The target was a LexA repressor DNA-binding domain-containing protein from Halobacteriovorax sp.

Target sequence: MLSIYQEERLKEKKTYPKMREIGVFIRKFSREHGYAPSYRDLQDGCDISSTSVVQFYLNKMRGEGLLFYANGVSRTVRLTDDGKRIFNV

Starting minibinder: GEEVSLENLSPEEAQRKFRELLQAAMMRAGELMDNDGISDETFNKFEEFVSSFKPSDVSLESIKKKIEEMRKNMPEIYKIFQQVAKERGIKLPQ

In silico complex, binder last:
């Protein structure tokens, strides 16, 4: 569970606006489709230039405790409880 | 561990290692940007660079060319890249 201090520092990061966009998209996509977005879905839905950059953001968000996914397995990305709370989704 | 030279790997394994180094460098560059250690412009240039390296670029020659482009065009990023390679025991070509 992220502390108030950790949440404040997270929201100040220059990478945060895109992390939030990705988190909101993951929740929306999953609710609309009943399954998780693929890397390609994230690339297209969040206007990201390549799946390599998608991987960077997902890895960063996982390290921040906002989501998890299984390495090398498609469609496993899910927001954590902290991710849902912080992104208000 | 023992140092691994990219030039001694199969093209497929070299590409995999190079992509791993790029991800590690992006993580460190992102941390630096978040702490005002490099500019947004520098980080964005690196993102475009990473996006230009396609999955079909499997040759050692293409990897060497990309590393040289990084060294010439993004010296701050190249320094980070060298650091992450060293930490992982990976010897870069040249």
């Amino acid at each position: 569970m992220l502390s108030i201090y950790q949440e404040e520092r997270l929201k100040e990061k220059k990478t945060y606006p895109k992390m939030r966009e990705i988190g909101v998209f993951i929740r929306k996509f999953s609710r609309e489709h009943g399954y998780a977005p693929s890397y390609r879905d994230l690339q297209d839905g969040c206007d990201i230039s390549s799946t390599s950059v998608v991987q960077f953001y997902l890895n960063k968000m996982r390290g921040e405790g906002l989501l998890f996914y299984a390495n090398g397995v498609s469609r496993t990305v899910r927001l954590t409880d902290d991710g849902k709370r912080i992104f208000n989704v | 561990g023992e140092e691994v030279s990219l030039e001694n790997l199969s093209p497929e394994e070299a590409q995999r290692k190079f992509r791993e180094l790029l991800q590690a460098a992006m993580m460190r560059a992102g941390e630096l940007m978040d702490n005002d250690g490099i500019s947004d412009e520098t980080f964005n240039k690196f993102e475009e660079f990473v996006s230009s390296f396609k999955p079909s670029d499997v040759s050692l020659e293409s990897i060497k060319k990309k590393i040289e482009e990084m060294r010439k065009n993004m010296p701050e990023i190249y320094k980070i890249f060298q650091q992450v390679a060293k930490e992982r025991g990976i010897k870069l070509p040249q």

All structures and binding changes described here were predicted by computation, and none was measured.

## Variant 1

Changing binder glutamine 23 to isoleucine did essentially nothing to predicted binding. In helix 1, Gln23 had hydrogen-bonded to the backbone of target Ser52 and Phe56 and rested against Gln55. Isoleucine, which has no polar side-chain atoms, simply lay against Ser52 and Gln55. Binder Arg19 gained contacts with target Thr51 and Ser52, while hydrogen bonds to target Thr15 and Ser50 disappeared. Gains and losses apparently balanced, and the parent sequence was kept.

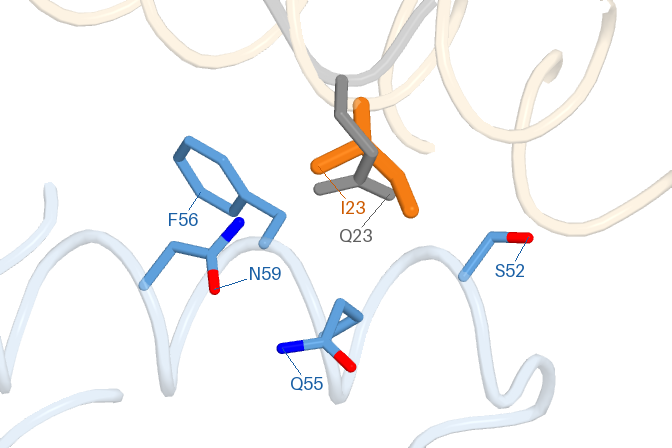
Glutamine 23 (gray, old side chain) to isoleucine (orange, new side chain), with target Ser52, Gln55, Phe56 and Asn59 in blue. In every panel, a dashed line is a polar contact in that particular model; the description keeps to bonds found in a majority of the models.

## Variant 2

With aspartate 40 changed to glutamate, the binder was predicted to grip the target about as well as before. The longer side chain, in helix 2, still touched target Lys14 but lost the salt bridge to it. That pairing seemed dispensable here, perhaps because a negative charge remained nearby. The substitution was not retained.

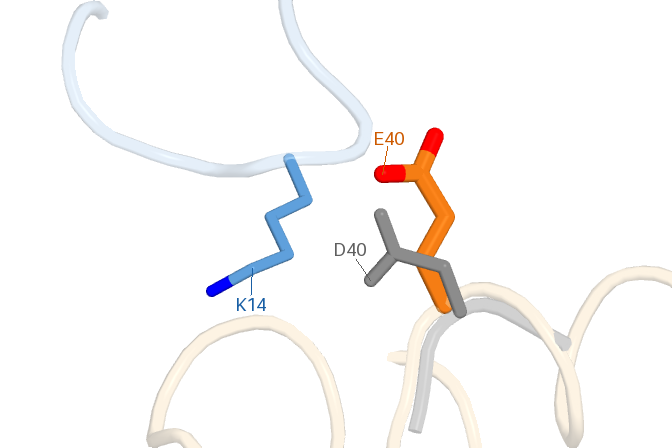
Aspartate 40 to glutamate, beside target Lys14.

## Variant 3

For methionine 27 to lysine, the forecast was much weaker binding. Met27, in helix 1, had nestled against target Phe56, Asn59 and Lys60, whereas the variant yielded no reliable model of the complex. A positive charge was probably ill suited to a site beside an aromatic ring and another lysine. Methionine stayed.

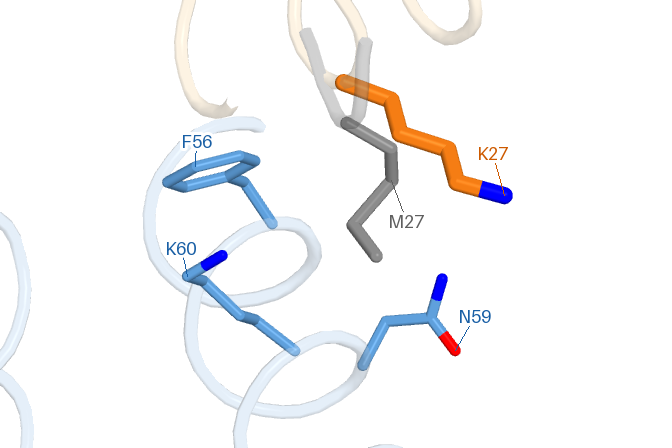
Methionine 27 to lysine, with target Phe56, Asn59 and Lys60.

## Variant 4

Four substitutions came together: glutamine 15 to aspartate, methionine 33 to glutamine, isoleucine 38 to valine and lysine 45 to arginine. They sharply reduced predicted binding and were discarded. Only Met33 had made steady contact, against target Lys14. With no dependable bound structure, the loss could not be traced to one position.

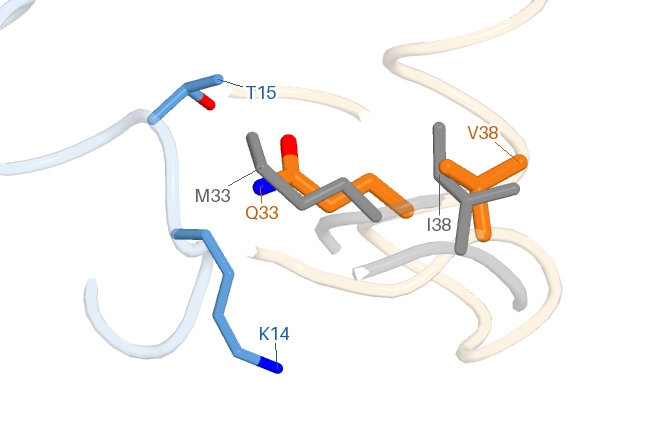
Methionine 33 to glutamine and isoleucine 38 to valine, with target Lys14 and Thr15.

## Variant 5

With arginine 19 changed to tryptophan, the modelled grip was far poorer, and the parent sequence stood. Arg19, in helix 1, had only grazed target Ser52, so lost contacts hardly explained the result. The rigid indole ring may have crowded the edge of the interface, but no trustworthy complex emerged to show this.

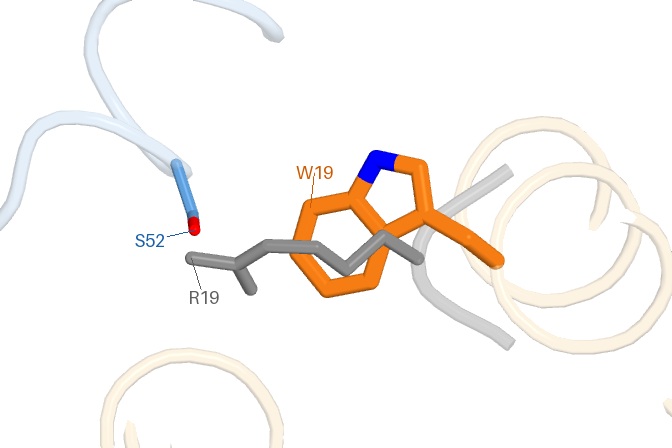
Arginine 19 to tryptophan, near target Ser52.

## Variant 6

Changing glutamate 31 to aspartate improved predicted binding. Glu31, in helix 1, had formed a salt bridge with target Lys60 but also lay close to the negatively charged target Glu64. Aspartate, one methylene shorter, kept the bridge without that close approach, which probably relieved repulsion. This variant became the parent sequence.

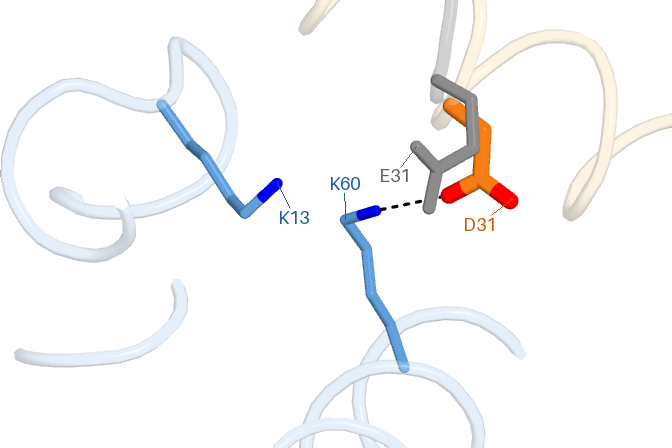
Glutamate 31 to aspartate, with target Lys13 and Lys60.

## Variant 7

The verdict on glycine 30 to serine with methionine 33 to glutamine was likely better binding. Gly30, in helix 1, had scarcely reached target Phe56 and Lys60. Serine's small side chain met the ring and hydrogen-bonded to the lysine, while Gln33 lay against target Lys14 as methionine had. Binder Met27 lost touch with target Asn59, and binder Asp34 stopped bonding to target Thr15. Serine offered the more visible explanation, although it was not tested alone. Both substitutions were carried forward.

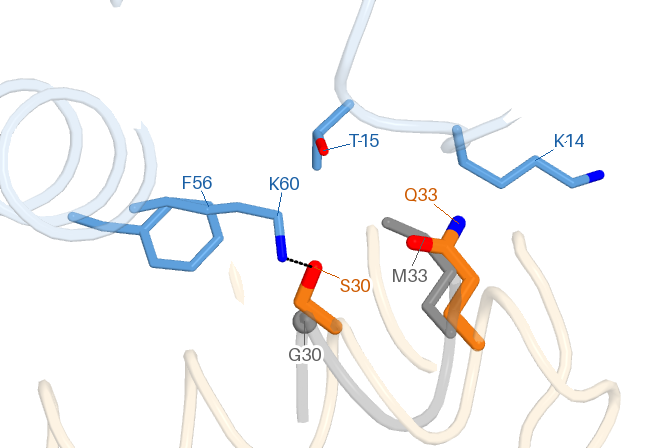
Glycine 30 to serine and methionine 33 to glutamine, with target Lys14, Thr15, Phe56 and Lys60.

## Variant 8

Glutamine 15 to aspartate, glutamine 23 to isoleucine, glutamate 47 to methionine and methionine 74 to leucine together raised predicted affinity. All four entered the parent sequence.

In helix 2, Glu47 had touched target Val53, and methionine reached Phe56 as well. Ile23 again traded hydrogen bonds for packing against target Ser52 and Gln55. Binder Met26, Met27 and Val50 gained contacts with target Ser52, Asn59 and Val53, respectively, while binder Ser51 lost side-chain hydrogen bonds. Positions 15 and 74 made no steady contact. Broader nonpolar packing was a plausible cause, though Ile23 alone had been neutral earlier.

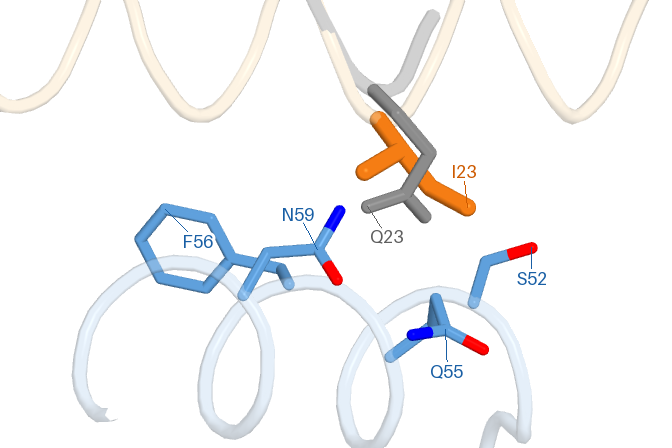
Glutamine 23 to isoleucine, with target Ser52, Gln55, Phe56 and Asn59.

## Variant 9

With leucine 22 changed to phenylalanine and aspartate 31 to glycine, the binder was expected to hold far less well, and the model could not place it with confidence. Leu22 had only brushed target Ser52, while Asp31 had supplied the salt bridge to target Lys60. Glycine removed that charge and tends to loosen helices, but the bulkier phenylalanine could also have contributed. Neither was kept.

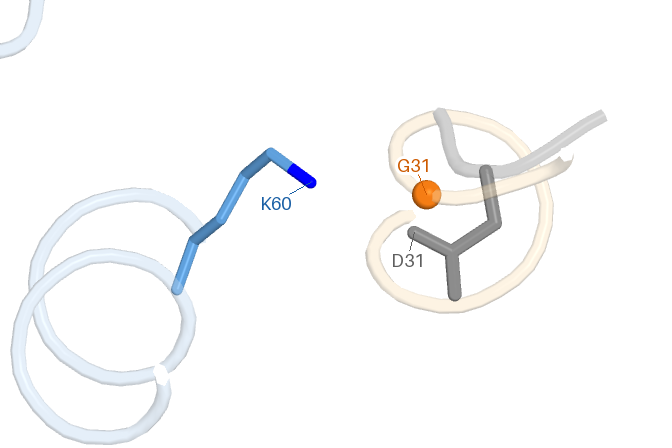
Aspartate 31 to glycine near target Lys60, with the variant laid onto the earlier design's pose.

## Variant 10

For arginine 19 to alanine, methionine 26 to isoleucine, methionine 47 to glycine and serine 51 to threonine, the outlook was much worse binding. No convincing complex formed, and the set was dropped. Both methionines had touched target Phe56, with Met26 also meeting Ser52 and Met47 meeting Val53. Removing one side chain and branching the other may have broken up this packing. Arg19 and Ser51 had contributed only a light touch on target Ser52 and a backbone hydrogen bond with target Ser49.

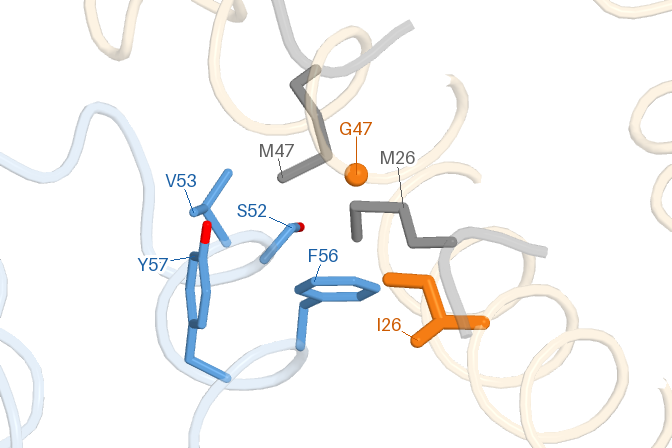
Methionine 26 to isoleucine and methionine 47 to glycine, with target Ser52, Val53, Phe56 and Tyr57.

## Variant 11

Changing asparagine 35 to aspartate and aspartate 40 to asparagine greatly reduced predicted binding, so the parent sequence remained. Position 35 lost its faint contact with target Arg9, and neutral Asn40 touched target Lys14 without a salt bridge. Binder Asp34 also lost its packing on target Lys13 and its bond to the Lys14 backbone, although binder Met47 reached target Tyr57. Since Glu40 had lost the bridge harmlessly, the missing charge or the disturbance around Asp34 may have mattered more.

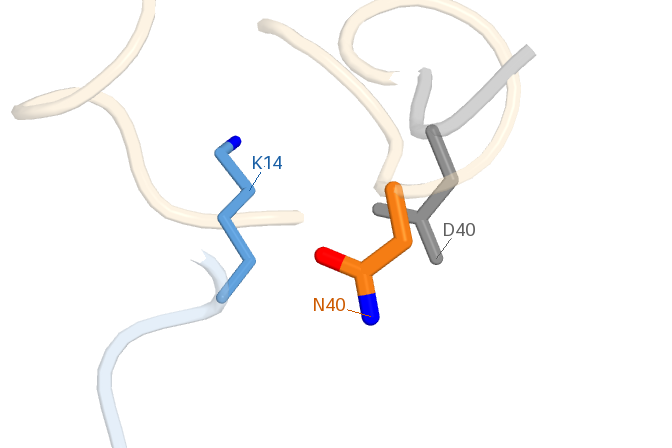
Aspartate 40 to asparagine, beside target Lys14.

## Variant 12

With arginine 19 changed to lysine and serine 51 to threonine, the computed grip was about the same. Lys19 skimmed target Ser52 as arginine had. Thr51 gave up the backbone hydrogen bond with target Ser49 and sat loosely by Ser49, Ser50 and Val53. These peripheral positions appeared to tolerate conservative substitutions, but neither was adopted.

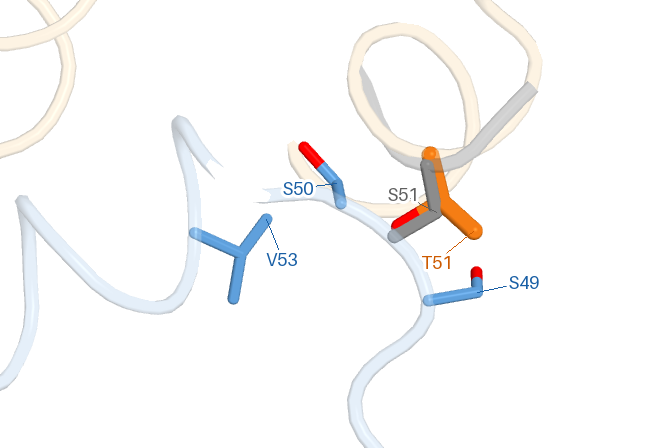
Serine 51 to threonine, with target Ser49, Ser50 and Val53.

## Variant 13

The prediction for arginine 19 to lysine, aspartate 31 to asparagine, glutamine 33 to asparagine and phenylalanine 43 to leucine was weaker binding. Lys19 changed little. Asn31 reduced the salt bridge with target Lys60 to a hydrogen bond, and the shorter Asn33 hardly reached target Lys14. In helix 2, Leu43 lost the contacts that phenylalanine had made with target Thr15 and Phe56. Binder Asp34 gained a bridge to Lys60 but released the Lys14 backbone. The losses apparently outweighed the gains, and the variant was set aside.

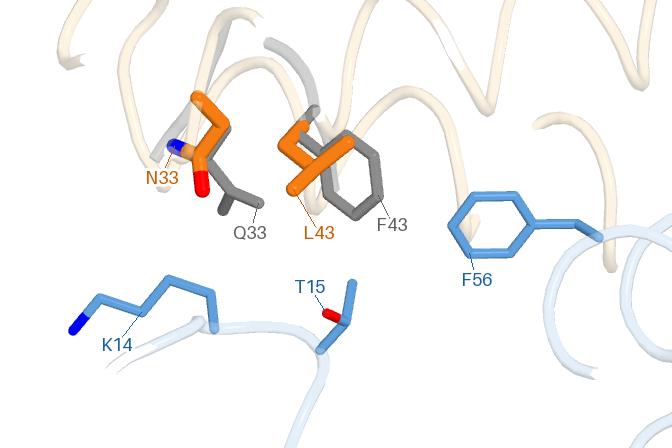
Phenylalanine 43 to leucine and glutamine 33 to asparagine, with target Lys14, Thr15 and Phe56.

## Variant 14

Leucine 32 to aspartate, aspartate 34 to proline, aspartate 40 to lysine and valine 84 to lysine together lowered predicted binding and were not retained. Proline, a helix breaker, lost Asp34's salt bridge to target Lys13 and its bond to the Lys14 backbone. Lys40 replaced a salt bridge with a like charge against target Lys14, while position 84 stayed off the interface. Asp32 newly touched Lys13 and paired with Lys14, as the backbone of binder residues 29 to 31 bonded to that lysine. This rearrangement seemed insufficient compensation.

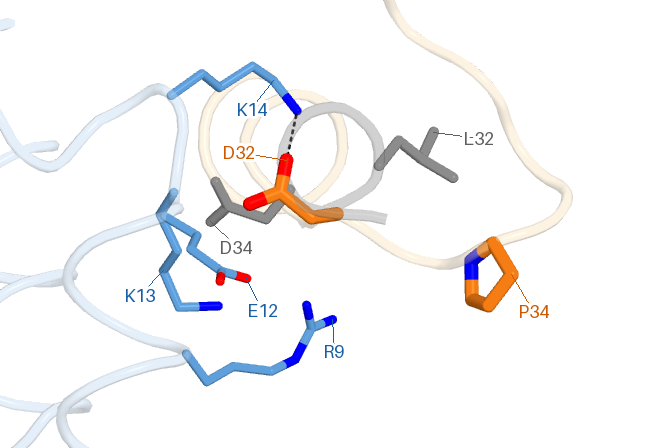
Leucine 32 to aspartate and aspartate 34 to proline, with target Arg9, Glu12, Lys13 and Lys14 and the old binder laid onto the new pose.

## Variant 15

With glycine 1 changed to asparagine, glutamine 33 to glutamate, arginine 71 to lysine and isoleucine 90 to valine, the modelled hold weakened. Of these positions, only 33 had steadily touched the target. Despite its complementary charge, Glu33 lost contact with target Lys14. That lysine found other contacts but lost its bonds to binder Asp34 and Asp40, suggesting that an added acid need not strengthen an existing network. The parent sequence was unchanged.

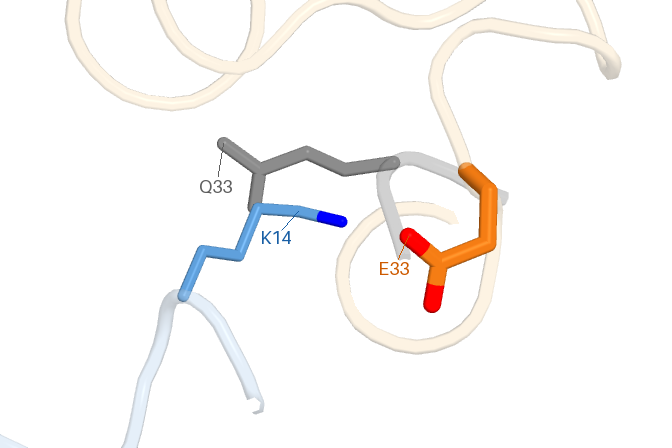
Glutamine 33 to glutamate, near target Lys14.

## Variant 16

For isoleucine 23 to asparagine, methionine 27 to aspartate, aspartate 34 to glutamate and aspartate 36 to glutamate, the expectation was far weaker binding. Asn23 left target Ser52 and hydrogen-bonded to Asn59. Asp27 formed a salt bridge with target Lys60 but abandoned the packing on Phe56 and Asn59, and binder Ser30 lost its bond to Lys60. Glu34 lacked the bridge to target Lys13, while position 36 remained out of contact. The new polar bonds probably could not replace what was lost, and the variant was rejected.

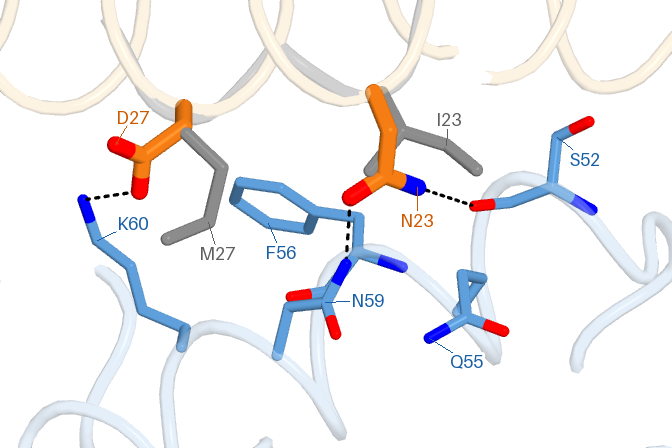
Isoleucine 23 to asparagine and methionine 27 to aspartate, with target Ser52, Gln55, Phe56, Asn59 and Lys60.

## The final design

Variant 8, which included the substitutions of variants 6 and 7, was the best overall. Its interface was modelled with confidence, and its predicted binding far exceeded that of the starting design.

Final sequence: GEEVSLENLSPEEADRKFRELLIAAMMRASDLQDNDGISDETFNKFMEFVSSFKPSDVSLESIKKKIEEMRKNLPEIYKIFQQVAKERGIKLPQ

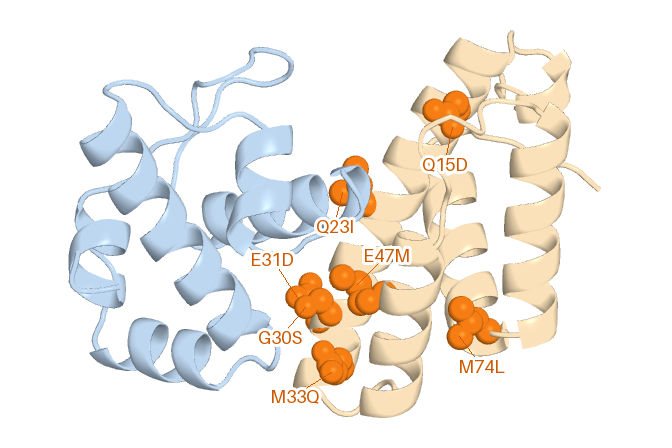
The final complex, with the target in pale blue, the binder in pale orange and side chains that differ from the start as orange spheres.

The predictions favored nonpolar cover for target Phe56 and its neighbors Ser52, Val53 and Gln55, supplied by binder Ile23, Met26, Met27, Phe43, Met47 and Val50. At target Lys60, they favored a small hydrogen-bonding residue at binder position 30 and a short acid at 31 that stayed clear of target Glu64. At the target's Lys13 and Lys14 loop, they favored aspartate at 34, an acid at 40 and neutral glutamine at 33.

They disfavored charge at position 27 and tryptophan at 19. Shrinking residues 43 or 47 and removing the acids at 31, 34 or 40 also accompanied poorer predicted binding, although those substitutions were only tested in combination with others.